The feature that stands out at this site is a phenylalanine near the end of a helix, a greasy aromatic ring offered up among mostly polar and charged neighbours. It belongs to a Holliday junction resolvase from Bacillales, one of the enzymes that cut the four-way DNA junctions formed during recombination. The binder is a small helical protein of 94 residues. Every structure here is a computed model, and whether a mutation strengthens, weakens or preserves binding was also judged by computation, not measured at the bench.

Target sequence: MSKRTLEFDIPLEPVAQGRPIFSKFGGARDPEKSKKYKDQIKQMLRFNKPDKPLEGPLLVDLTFYREIPSTFSKKKRAAALAGRLLPTQRPDVDNYAKAILDSISGNLYQDDSQVTELRCRKRYSEYLHTHVIIRELQDSKPEQIALEI

Starting binder sequence: MKSPKELREILKKMKEKYGPLAYFLLQFAMMMILSKEEEEKEEAKKNLEKAFKKYKKKISPEVSKEILEIIKKYFPGELSPEELKRIEEILKSQ

Computed backbone of the complex, before any changes:
């Protein structure tokens, strides 16, 4: 059985997972911005849903393309577009990743526990989106594992 | 109704021919067609309008025409005349 790879773009400005909202009655829920973002992603998964959920160990590779601040000089903007200047302001890349993982878990694969490798990066771009790669990994054969020890 | 694999191929060809922006615009237009809930359709419309306004200097008339041709070719009868007119108005607003 051949291993599958899904590769697609989410054409929404990246939104990091927001802190939960706690009511005085003890409940916790997502902030409205995070909830709307994740709901829109789930609707867009219809274009990339595999025939069957992805199986086994998974690699998830995420690139978050965020807006270049309007306060950047022309020179600084050109460097950002060329990839020579990388975003170091909030939101943090792990909070970006959590919003995506919450959206695709249970939809493209059964559970986040399947994700054995997560790669994430932030970048500047004119086109605000998230690039997603999900790949089924293959376990090593028993005799191959013995040689590598 | 097209399968997810068929929809993905249509989007991939659009991206290869006209670049990522055309792919994004087509995806939002398809969301307007394929969503069954009115709230979801309205959200997709807002995303299409927002993308067109934000990127309009980079959108060629050829991209707009191709999106409309794809919609008419692959989704005949999926849109009411009113919905098609709304998409046409967004894509022709320049």
């Amino acid at each position: 059985m051949s291993k599958r790879t899904l590769e697609f773009d989410i054409p929404l400005e990246p939104v990091a997972q927001g802190r939960p909202i706690f009511s005085k009655f003890g409940g916790a829920r997502d902030p409205e911005k995070s909830k709307k973002y994740k709901d829109q992603i789930k609707q867009m998964l219809r274009f990339n849903k595999p025939d069957k959920p992805l199986e086994g160990p998974l690699l998830v590779d995420l690139t978050f393309y965020r807006e270049i601040p309007s306060t950047f000089s022309k020179k600084k903007r050109a460097a950002a577009l060329a990839g020579r200047l990388l975003p170091t302001q909030r939101p943090d890349v792990d909070n970006y990743a959590k919003a995506i993982l919450d959206s695709i878990s249970g939809n493209l694969y059964q559970d986040d526990s399947q994700v054995t490798e997560l790669r994430c990066r932030k970048r500047y771009s004119e086109y605000l989106h998230t690039h997603v790669i999900i790949r089924e990994l293959q376990d090593s054969k028993p005799e191959q594992i013995a040689l590598e020890i | 109704m097209k399968s997810p694999k068929e929809l993905r191929e249509i989007l991939k060809k659009m991206k290869e021919k006209y670049g990522p922006l055309a792919y994004f615009l087509l995806q939002f237009a398809m969301m307007m067609i394929l969503s069954k809930e009115e709230e979801e359709k309205e959200e997709a419309k807002k995303n299409l309008e927002k993308a067109f306004k934000k990127y309009k200097k980079k959108i060629s008339p050829e991209v707009s025409k191709e999106i409309l041709e794809i919609i008419k070719k692959y989704f005949p009868g999926e849109l009411s005349p009113e919905e098609l007119k709304r998409i046409e108005e967004i894509l022709k607003s320049q």

That phenylalanine is the target's F47. In the starting model, the binder's L7, L11, M30, M31 and L34 all rest against it. A second area lies around the target's D9, P11 and H129, where the binder's helix 2 brings Y23, F24 and F28. A third is more polar: the binder's K54, Y55 and K58, on helix 3, meet the target's E67, E126, Y127 and L128. The starting design is the first current lead, and each round changes whichever design is leading at the time.

## Round 1: L34->N/K54->E

L34, on helix 2, packs against the target's R46 and F47, and its backbone hydrogen-bonds to R46. K54, on helix 3, forms a salt bridge with the target's E67 and rests on L128. The double mutation puts a polar amide at 34 and an acid at 54.

What's the verdict on L34->N/K54->E?

Prediction: Unfavourable, with much weaker binding. The lead is unchanged. The model finds no reliable placement for this variant, so there are no new contacts to read. One likely factor is charge, since E54 would set an acid against the acidic E67, but the two mutations can't be separated.

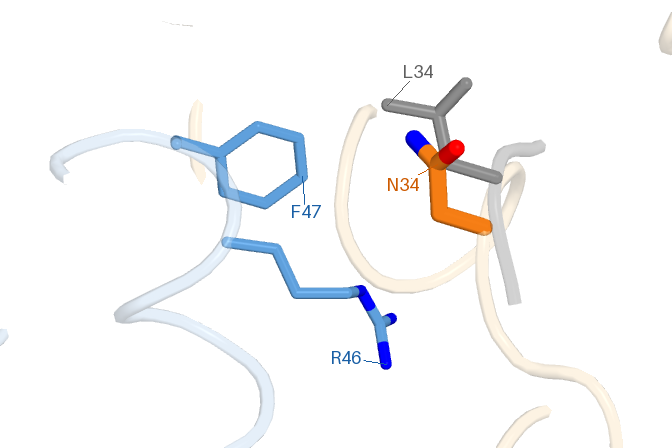
Close-up of L34->N, with the old side chain in gray, the new one in orange and the target's R46 and F47 in blue. Throughout, dashed lines are the polar contacts of just the one model drawn; a bond that most other predictions lack is treated as absent in the text.

## Round 2: E40->F

E40 sits on helix 3 and packs against the target's Q43. The mutation swaps a charged side chain for a large aromatic one.

Does E40->F disrupt the binder's association with the target?

Prediction: No, association is essentially unaffected, and the lead stays as it was. F40 still packs on Q43. The contact seems to depend little on the acid's charge, perhaps because Q43 is itself uncharged.

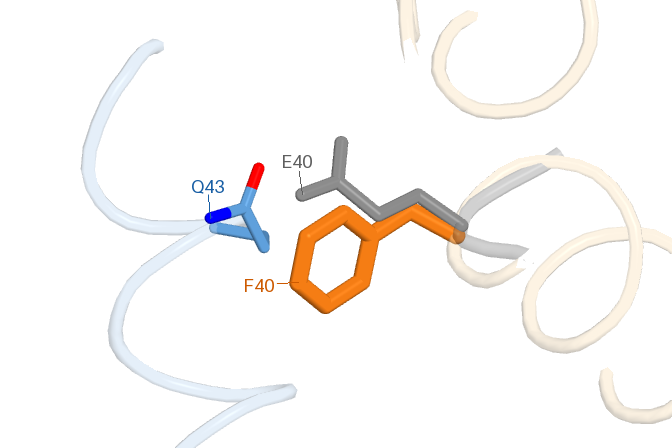
Close-up of E40->F beside the target's Q43.

## Round 3: L34->F/K58->Q

L34 returns, with its packing on R46 and F47 and its backbone hydrogen bond to R46. Its partner this time is K58, on helix 3, which forms a salt bridge with the target's E126 and packs on Y127.

Following L34->F/K58->Q, how does the binder compare with the current lead in its binding to the target?

Prediction: It binds worse, so the lead holds its place. F34 keeps all of L34's contacts, while Q58 is left with only marginal contact to E126 and Y127. The loss of a positive charge opposite E126 is a plausible cause, though the pairing leaves F34's share unknown.

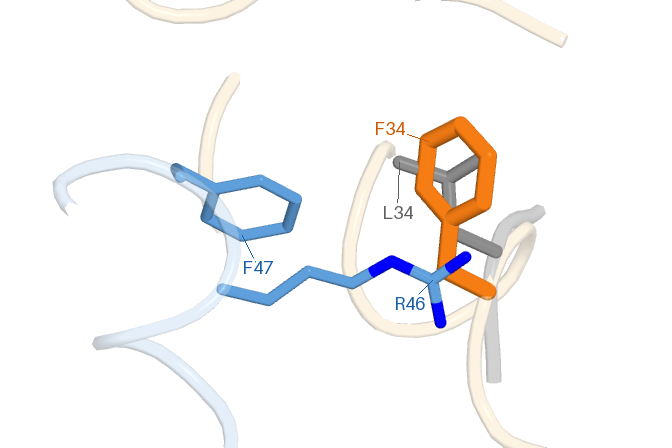
Close-up of L34->F against the target's R46 and F47.

## Round 4: L34->A/Y55->F

Here L34 shrinks to alanine. Y55, on helix 3, packs on the target's Y127, and its side chain hydrogen-bonds to the backbone of E126 and L128. Phenylalanine keeps the ring but drops the hydroxyl.

Would L34->A/Y55->F disrupt binding to the target?

Prediction: Yes, binding is badly disrupted, and the lead is retained. Again the model offers no dependable pose, so the contacts can't explain the result. Chemistry suggests a cost at both positions, with less greasy surface at 34 and no hydroxyl for hydrogen bonding at 55, but nothing here divides the blame.

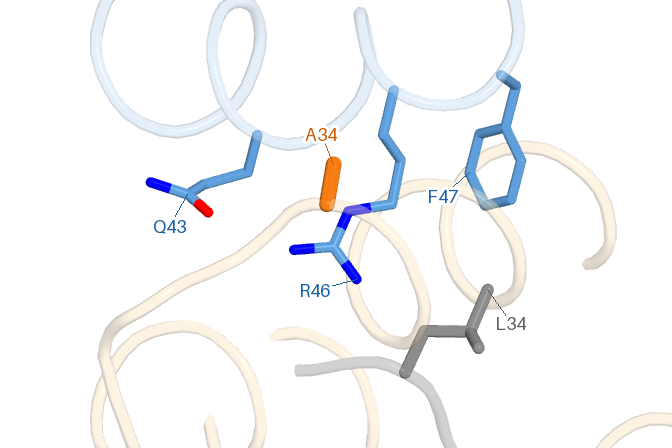
Close-up of L34->A, laid onto the earlier design's pose, near the target's Q43, R46 and F47.

## Round 5: E43->Q

E43, on helix 3, packs against the target's Q40. Glutamine is nearly the same size but carries no charge.

What's the verdict on E43->Q?

Prediction: Neutral. Binding is about the same, and the lead doesn't change. Q43 of the binder still packs on the target's Q40. With size preserved and an uncharged partner, losing the negative charge probably matters little.

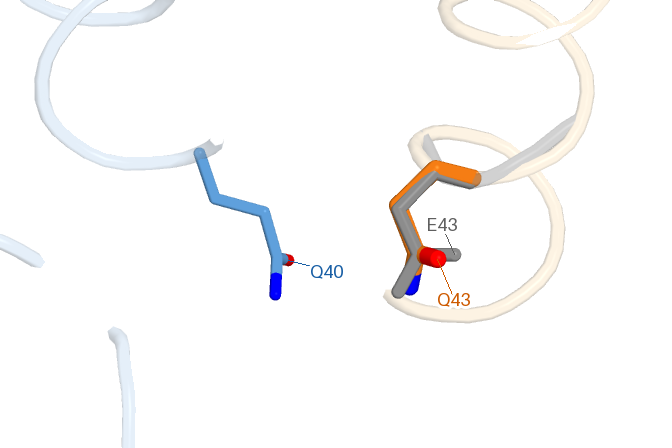
Close-up of E43->Q beside the target's Q40.

## Round 6: P4->A/K54->R

P4, near the start of helix 1, makes only passing contact with the target's R46, F47 and K49. K54 has its salt bridge with E67 and its packing on L128. The mutations put a small alanine at 4 and exchange one positive side chain for another at 54.

Does P4->A/K54->R disrupt the binder's association with the target?

Prediction: No, association is promoted. This double mutant becomes the current lead, and later rounds build on A4 and R54. A4 now packs on K49, while R54 keeps both the salt bridge and the L128 contact. Retaining positive charge opposite E67 suits the site, but the gain can't be assigned to either mutation.

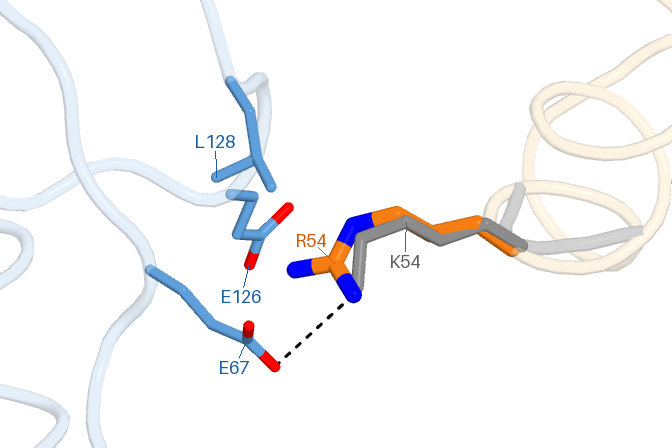
Close-up of K54->R with the target's E67, E126 and L128.

## Round 7: L7->I/F28->H

L7, on helix 1, packs on F47. F28, on helix 2, packs on the target's P11, L12 and M44. Isoleucine is another greasy side chain of the same size; histidine is a more polar ring.

Following L7->I/F28->H, how does the binder compare with the current lead in its binding to the target?

Prediction: It binds comparably, and the lead carries on. I7 still packs on F47. H28 no longer packs on L12 or M44 but stays on P11, where its side chain gains a hydrogen bond to the backbone. That new bond may offset the lost packing.

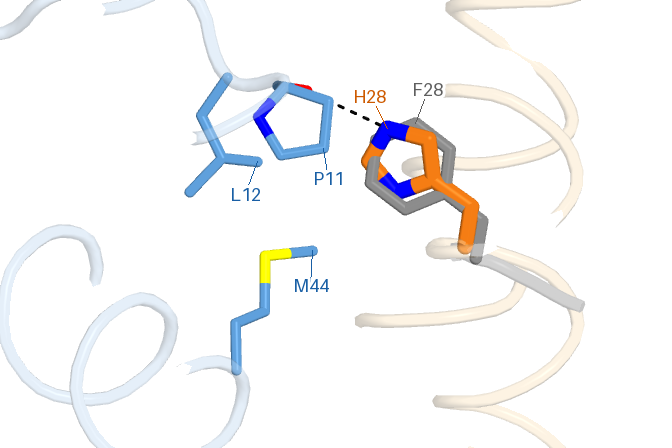
Close-up of F28->H with the target's P11, L12 and M44.

## Round 8: F24->L

F24, on helix 2, packs on the target's D9, P11 and H129. Leucine is still greasy, but it is smaller and has no ring.

Would F24->L disrupt binding to the target?

Prediction: Yes, binding is weakened, and the lead survives. L24 keeps P11 and picks up Y127, but loses D9 and H129. Elsewhere, the binder's P20 gains contact with Y127 as K58 loses it. The likeliest reason is that leucine can't replace the reach of the aromatic ring.

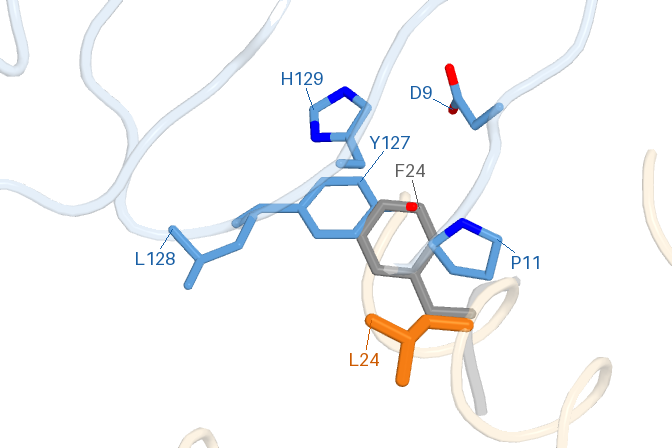
Close-up of F24->L with the target's D9, P11, Y127, L128 and H129.

## Round 9: L11->W

L11, on helix 1, is another of the side chains resting on F47. Tryptophan is much larger and aromatic.

What's the verdict on L11->W?

Prediction: Unfavourable, with weaker binding. The lead stays put. W11 does pack on F47, but the binder's Q27 loses its contact with F47 and L34 loses its packing on R46. The extra bulk may be crowding out neighbouring contacts.

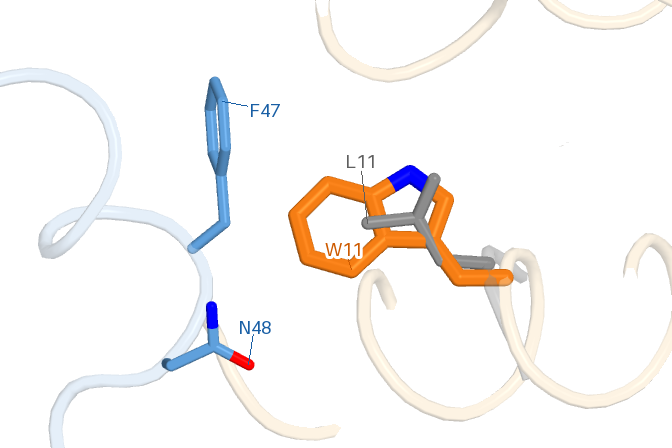
Close-up of L11->W with the target's F47 and N48.

## Round 10: M31->V

M31, on helix 2, packs on the target's Q43, M44 and F47. Valine is greasy too, but shorter and branched.

Does M31->V disrupt the binder's association with the target?

Prediction: No, association is promoted, and V31 joins A4 and R54 in the new lead. V31 keeps all three contacts. On helix 3, E40's backbone gains a hydrogen bond to the target's Q40 and E43 packs on K36, although E40 also comes near the like-charged D39. L34 gives up its packing on R46 and F47. A compact greasy side chain evidently suffices here, and the added helix 3 contacts may account for the gain.

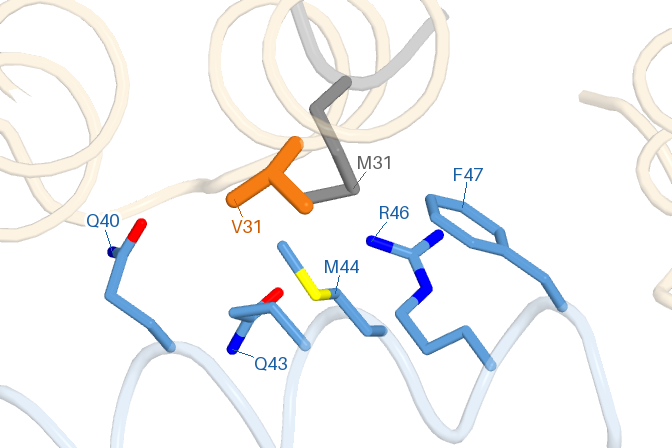
Close-up of M31->V with the target's Q40, Q43, M44, R46 and F47.

## Round 11: F24->S/Y55->E

F24 still packs on D9, P11 and H129. Y55 packs on Y127 and its side chain hydrogen-bonds to the backbone of L128. Both rings are removed, one for a small polar side chain and the other for an acid.

Following F24->S/Y55->E, how does the binder compare with the current lead in its binding to the target?

Prediction: It binds worse, and the lead is kept. S24 touches only P11, and E55 has just a slight contact with E126. The binder's R54 also loses its salt bridge with E67. Losing two aromatic side chains probably costs more than the few contacts gained nearby, but their effects can't be told apart.

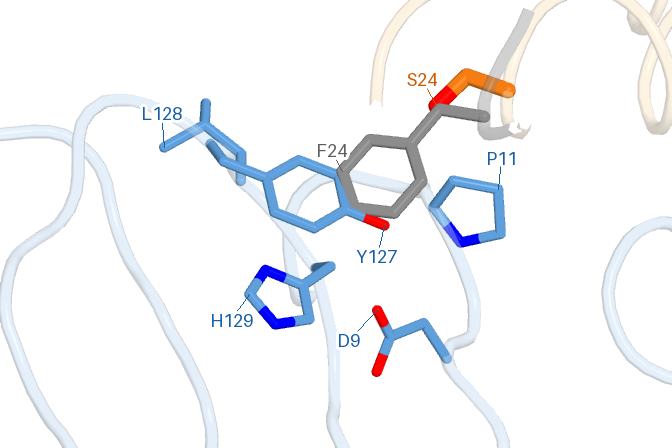
Close-up of F24->S with the target's D9, P11, Y127, L128 and H129.

## Round 12: F24->L

This mutation has been seen before, but now it is made in a lead that carries V31. F24's contacts are the same: D9, P11 and H129.

Would F24->L disrupt binding to the target?

Prediction: Yes, binding is strongly disrupted, and the lead remains. L24 keeps only P11. The binder's R8 gains contacts with F47 and E43 gains a hydrogen bond to Q40, but E40 loses its backbone bond to Q40. As before, the missing ring is the simplest explanation.

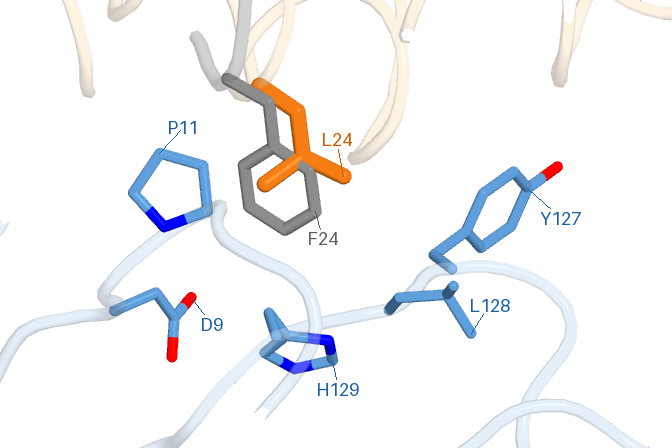
Close-up of F24->L in the V31-bearing lead, with the target's D9, P11, Y127, L128 and H129.

## Round 13: L7->F

L7 packs on F47. Phenylalanine would set ring against ring, at the price of more bulk.

What's the verdict on L7->F?

Prediction: Unfavourable, with much weaker binding. The lead is untouched. F7 still packs on F47, and L34 regains contact there, but on helix 3 E40 loses its backbone bond to Q40 and E43 loses K36. The larger side chain may fit poorly, though the contacts don't settle the matter.

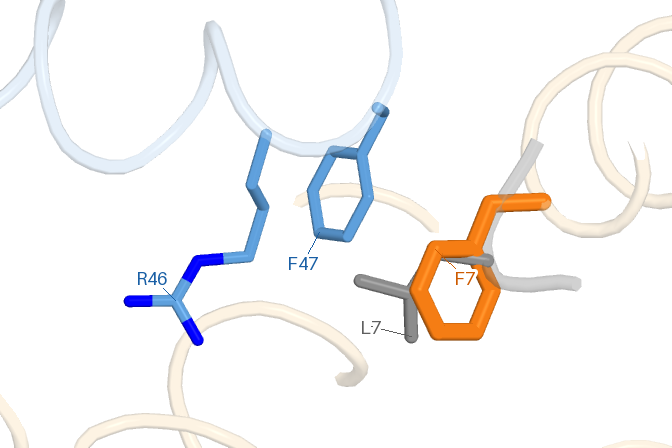
Close-up of L7->F with the target's R46 and F47.

## Round 14: F24->D

Position 24 is tested again, this time with a small acid in place of the ring that packs on D9, P11 and H129.

Does F24->D disrupt the binder's association with the target?

Prediction: Yes, association is severely disrupted, and the lead stands. D24 packs on P11 and Y127 and hydrogen-bonds to Y127, but D9 and H129 are lost. The binder's Y23 and Q27 also lose their hydrogen bonds to D9's backbone. Bringing a negative charge near the acidic D9 is a likely penalty.

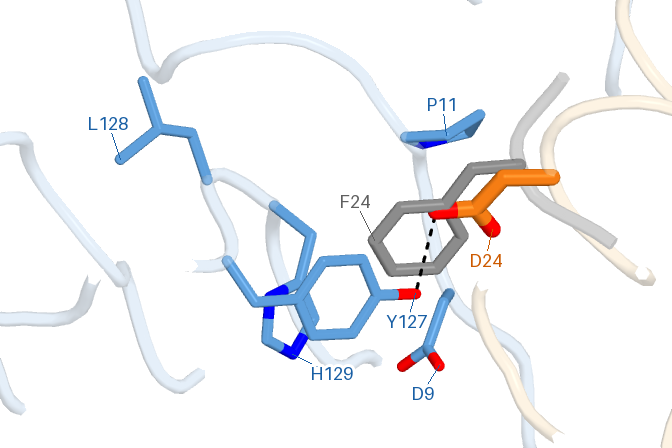
Close-up of F24->D with the target's D9, P11, Y127, L128 and H129.

## Round 15: E40->F/E43->Q

Both mutations have appeared singly, in earlier leads. In the current one, E40 packs on and hydrogen-bonds to Q43, its backbone bonds to Q40, and it lies near D39. E43 packs on K36 and Q40.

Following E40->F/E43->Q, how does the binder compare with the current lead in its binding to the target?

Prediction: It binds far worse, so the lead is not replaced. The model gives no trustworthy pose, and the contacts can't say why. The trouble could lie in the combination or in the changed background.

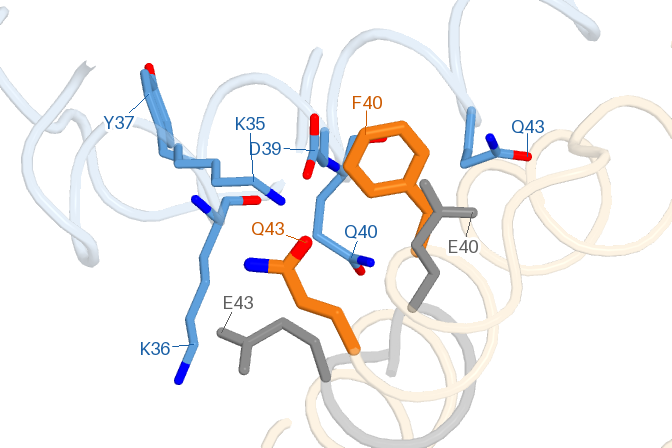
Close-up of E40->F/E43->Q, laid onto the earlier design's pose, with the target's K35, K36, Y37, D39, Q40 and Q43.

## Round 16: L7->F/F24->L

This pairs two mutations already tried separately in this lead. L7 packs on F47; F24 packs on D9, P11 and H129.

Would L7->F/F24->L disrupt binding to the target?

Prediction: Yes, binding is heavily disrupted, and the lead keeps its place. F7 has no lasting contact with the target, and L24 holds only P11. Q27 loses F47 as well. The result fits a greasy core that has lost its match in shape and size, with both mutations possibly contributing.

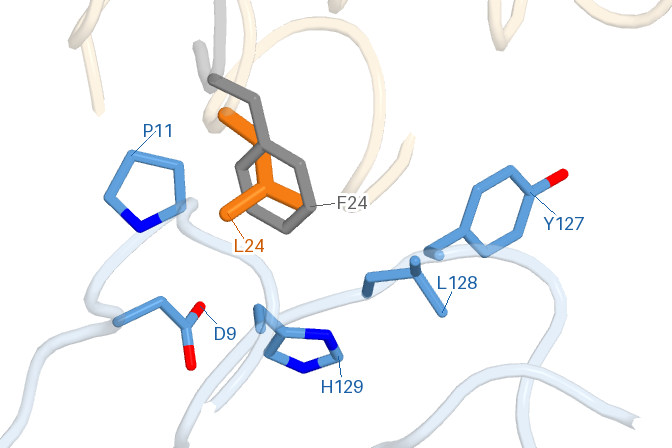
Close-up of F24->L from the double mutant, with the target's D9, P11, Y127, L128 and H129.

## The design that comes out ahead

The best design overall is the lead from round 10, which carries P4->A, K54->R and M31->V. It is predicted to bind far better than the starting design, and its modelled interface is a confident one.

Final binder sequence: MKSAKELREILKKMKEKYGPLAYFLLQFAMVMILSKEEEEKEEAKKNLEKAFKRYKKKISPEVSKEILEIIKKYFPGELSPEELKRIEEILKSQ

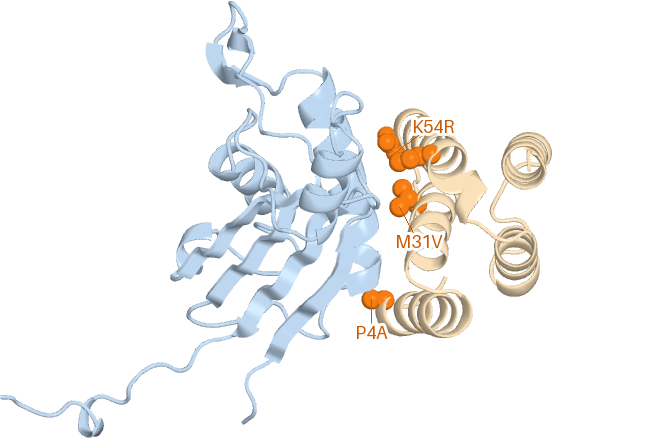
The whole final complex, with the target in pale blue, the binder in pale orange and the side chains that differ from the start as orange spheres.

## What this target wants from a binder

The predictions favor compact, greasy side chains around the target's F47. Leucine at 7 and 11 and valine at 31 serve well, and isoleucine at 7 was tolerated alongside F28->H. Larger aromatics at 7 and 11 are best avoided, even though they can still touch F47. Leucine at 34 looks worth keeping, but every alternative there was tested with a second mutation, so that advice is tentative.

Position 24 gives the clearest lesson. It wants phenylalanine, packed on D9, P11 and H129. Leucine and aspartate each did worse alone, and serine did worse in a pair; all three lost D9 and H129.

On helix 3, the predictions favor positive charge facing the target's acids: arginine at 54 opposite E67 and lysine at 58 opposite E126. Tyrosine at 55 also seems worth keeping, for its ring and its hydrogen bonding. The evidence at these three positions comes only from paired mutations. E40 and E43 each tolerated a change in earlier leads, but changing both in the later one is predicted to be costly.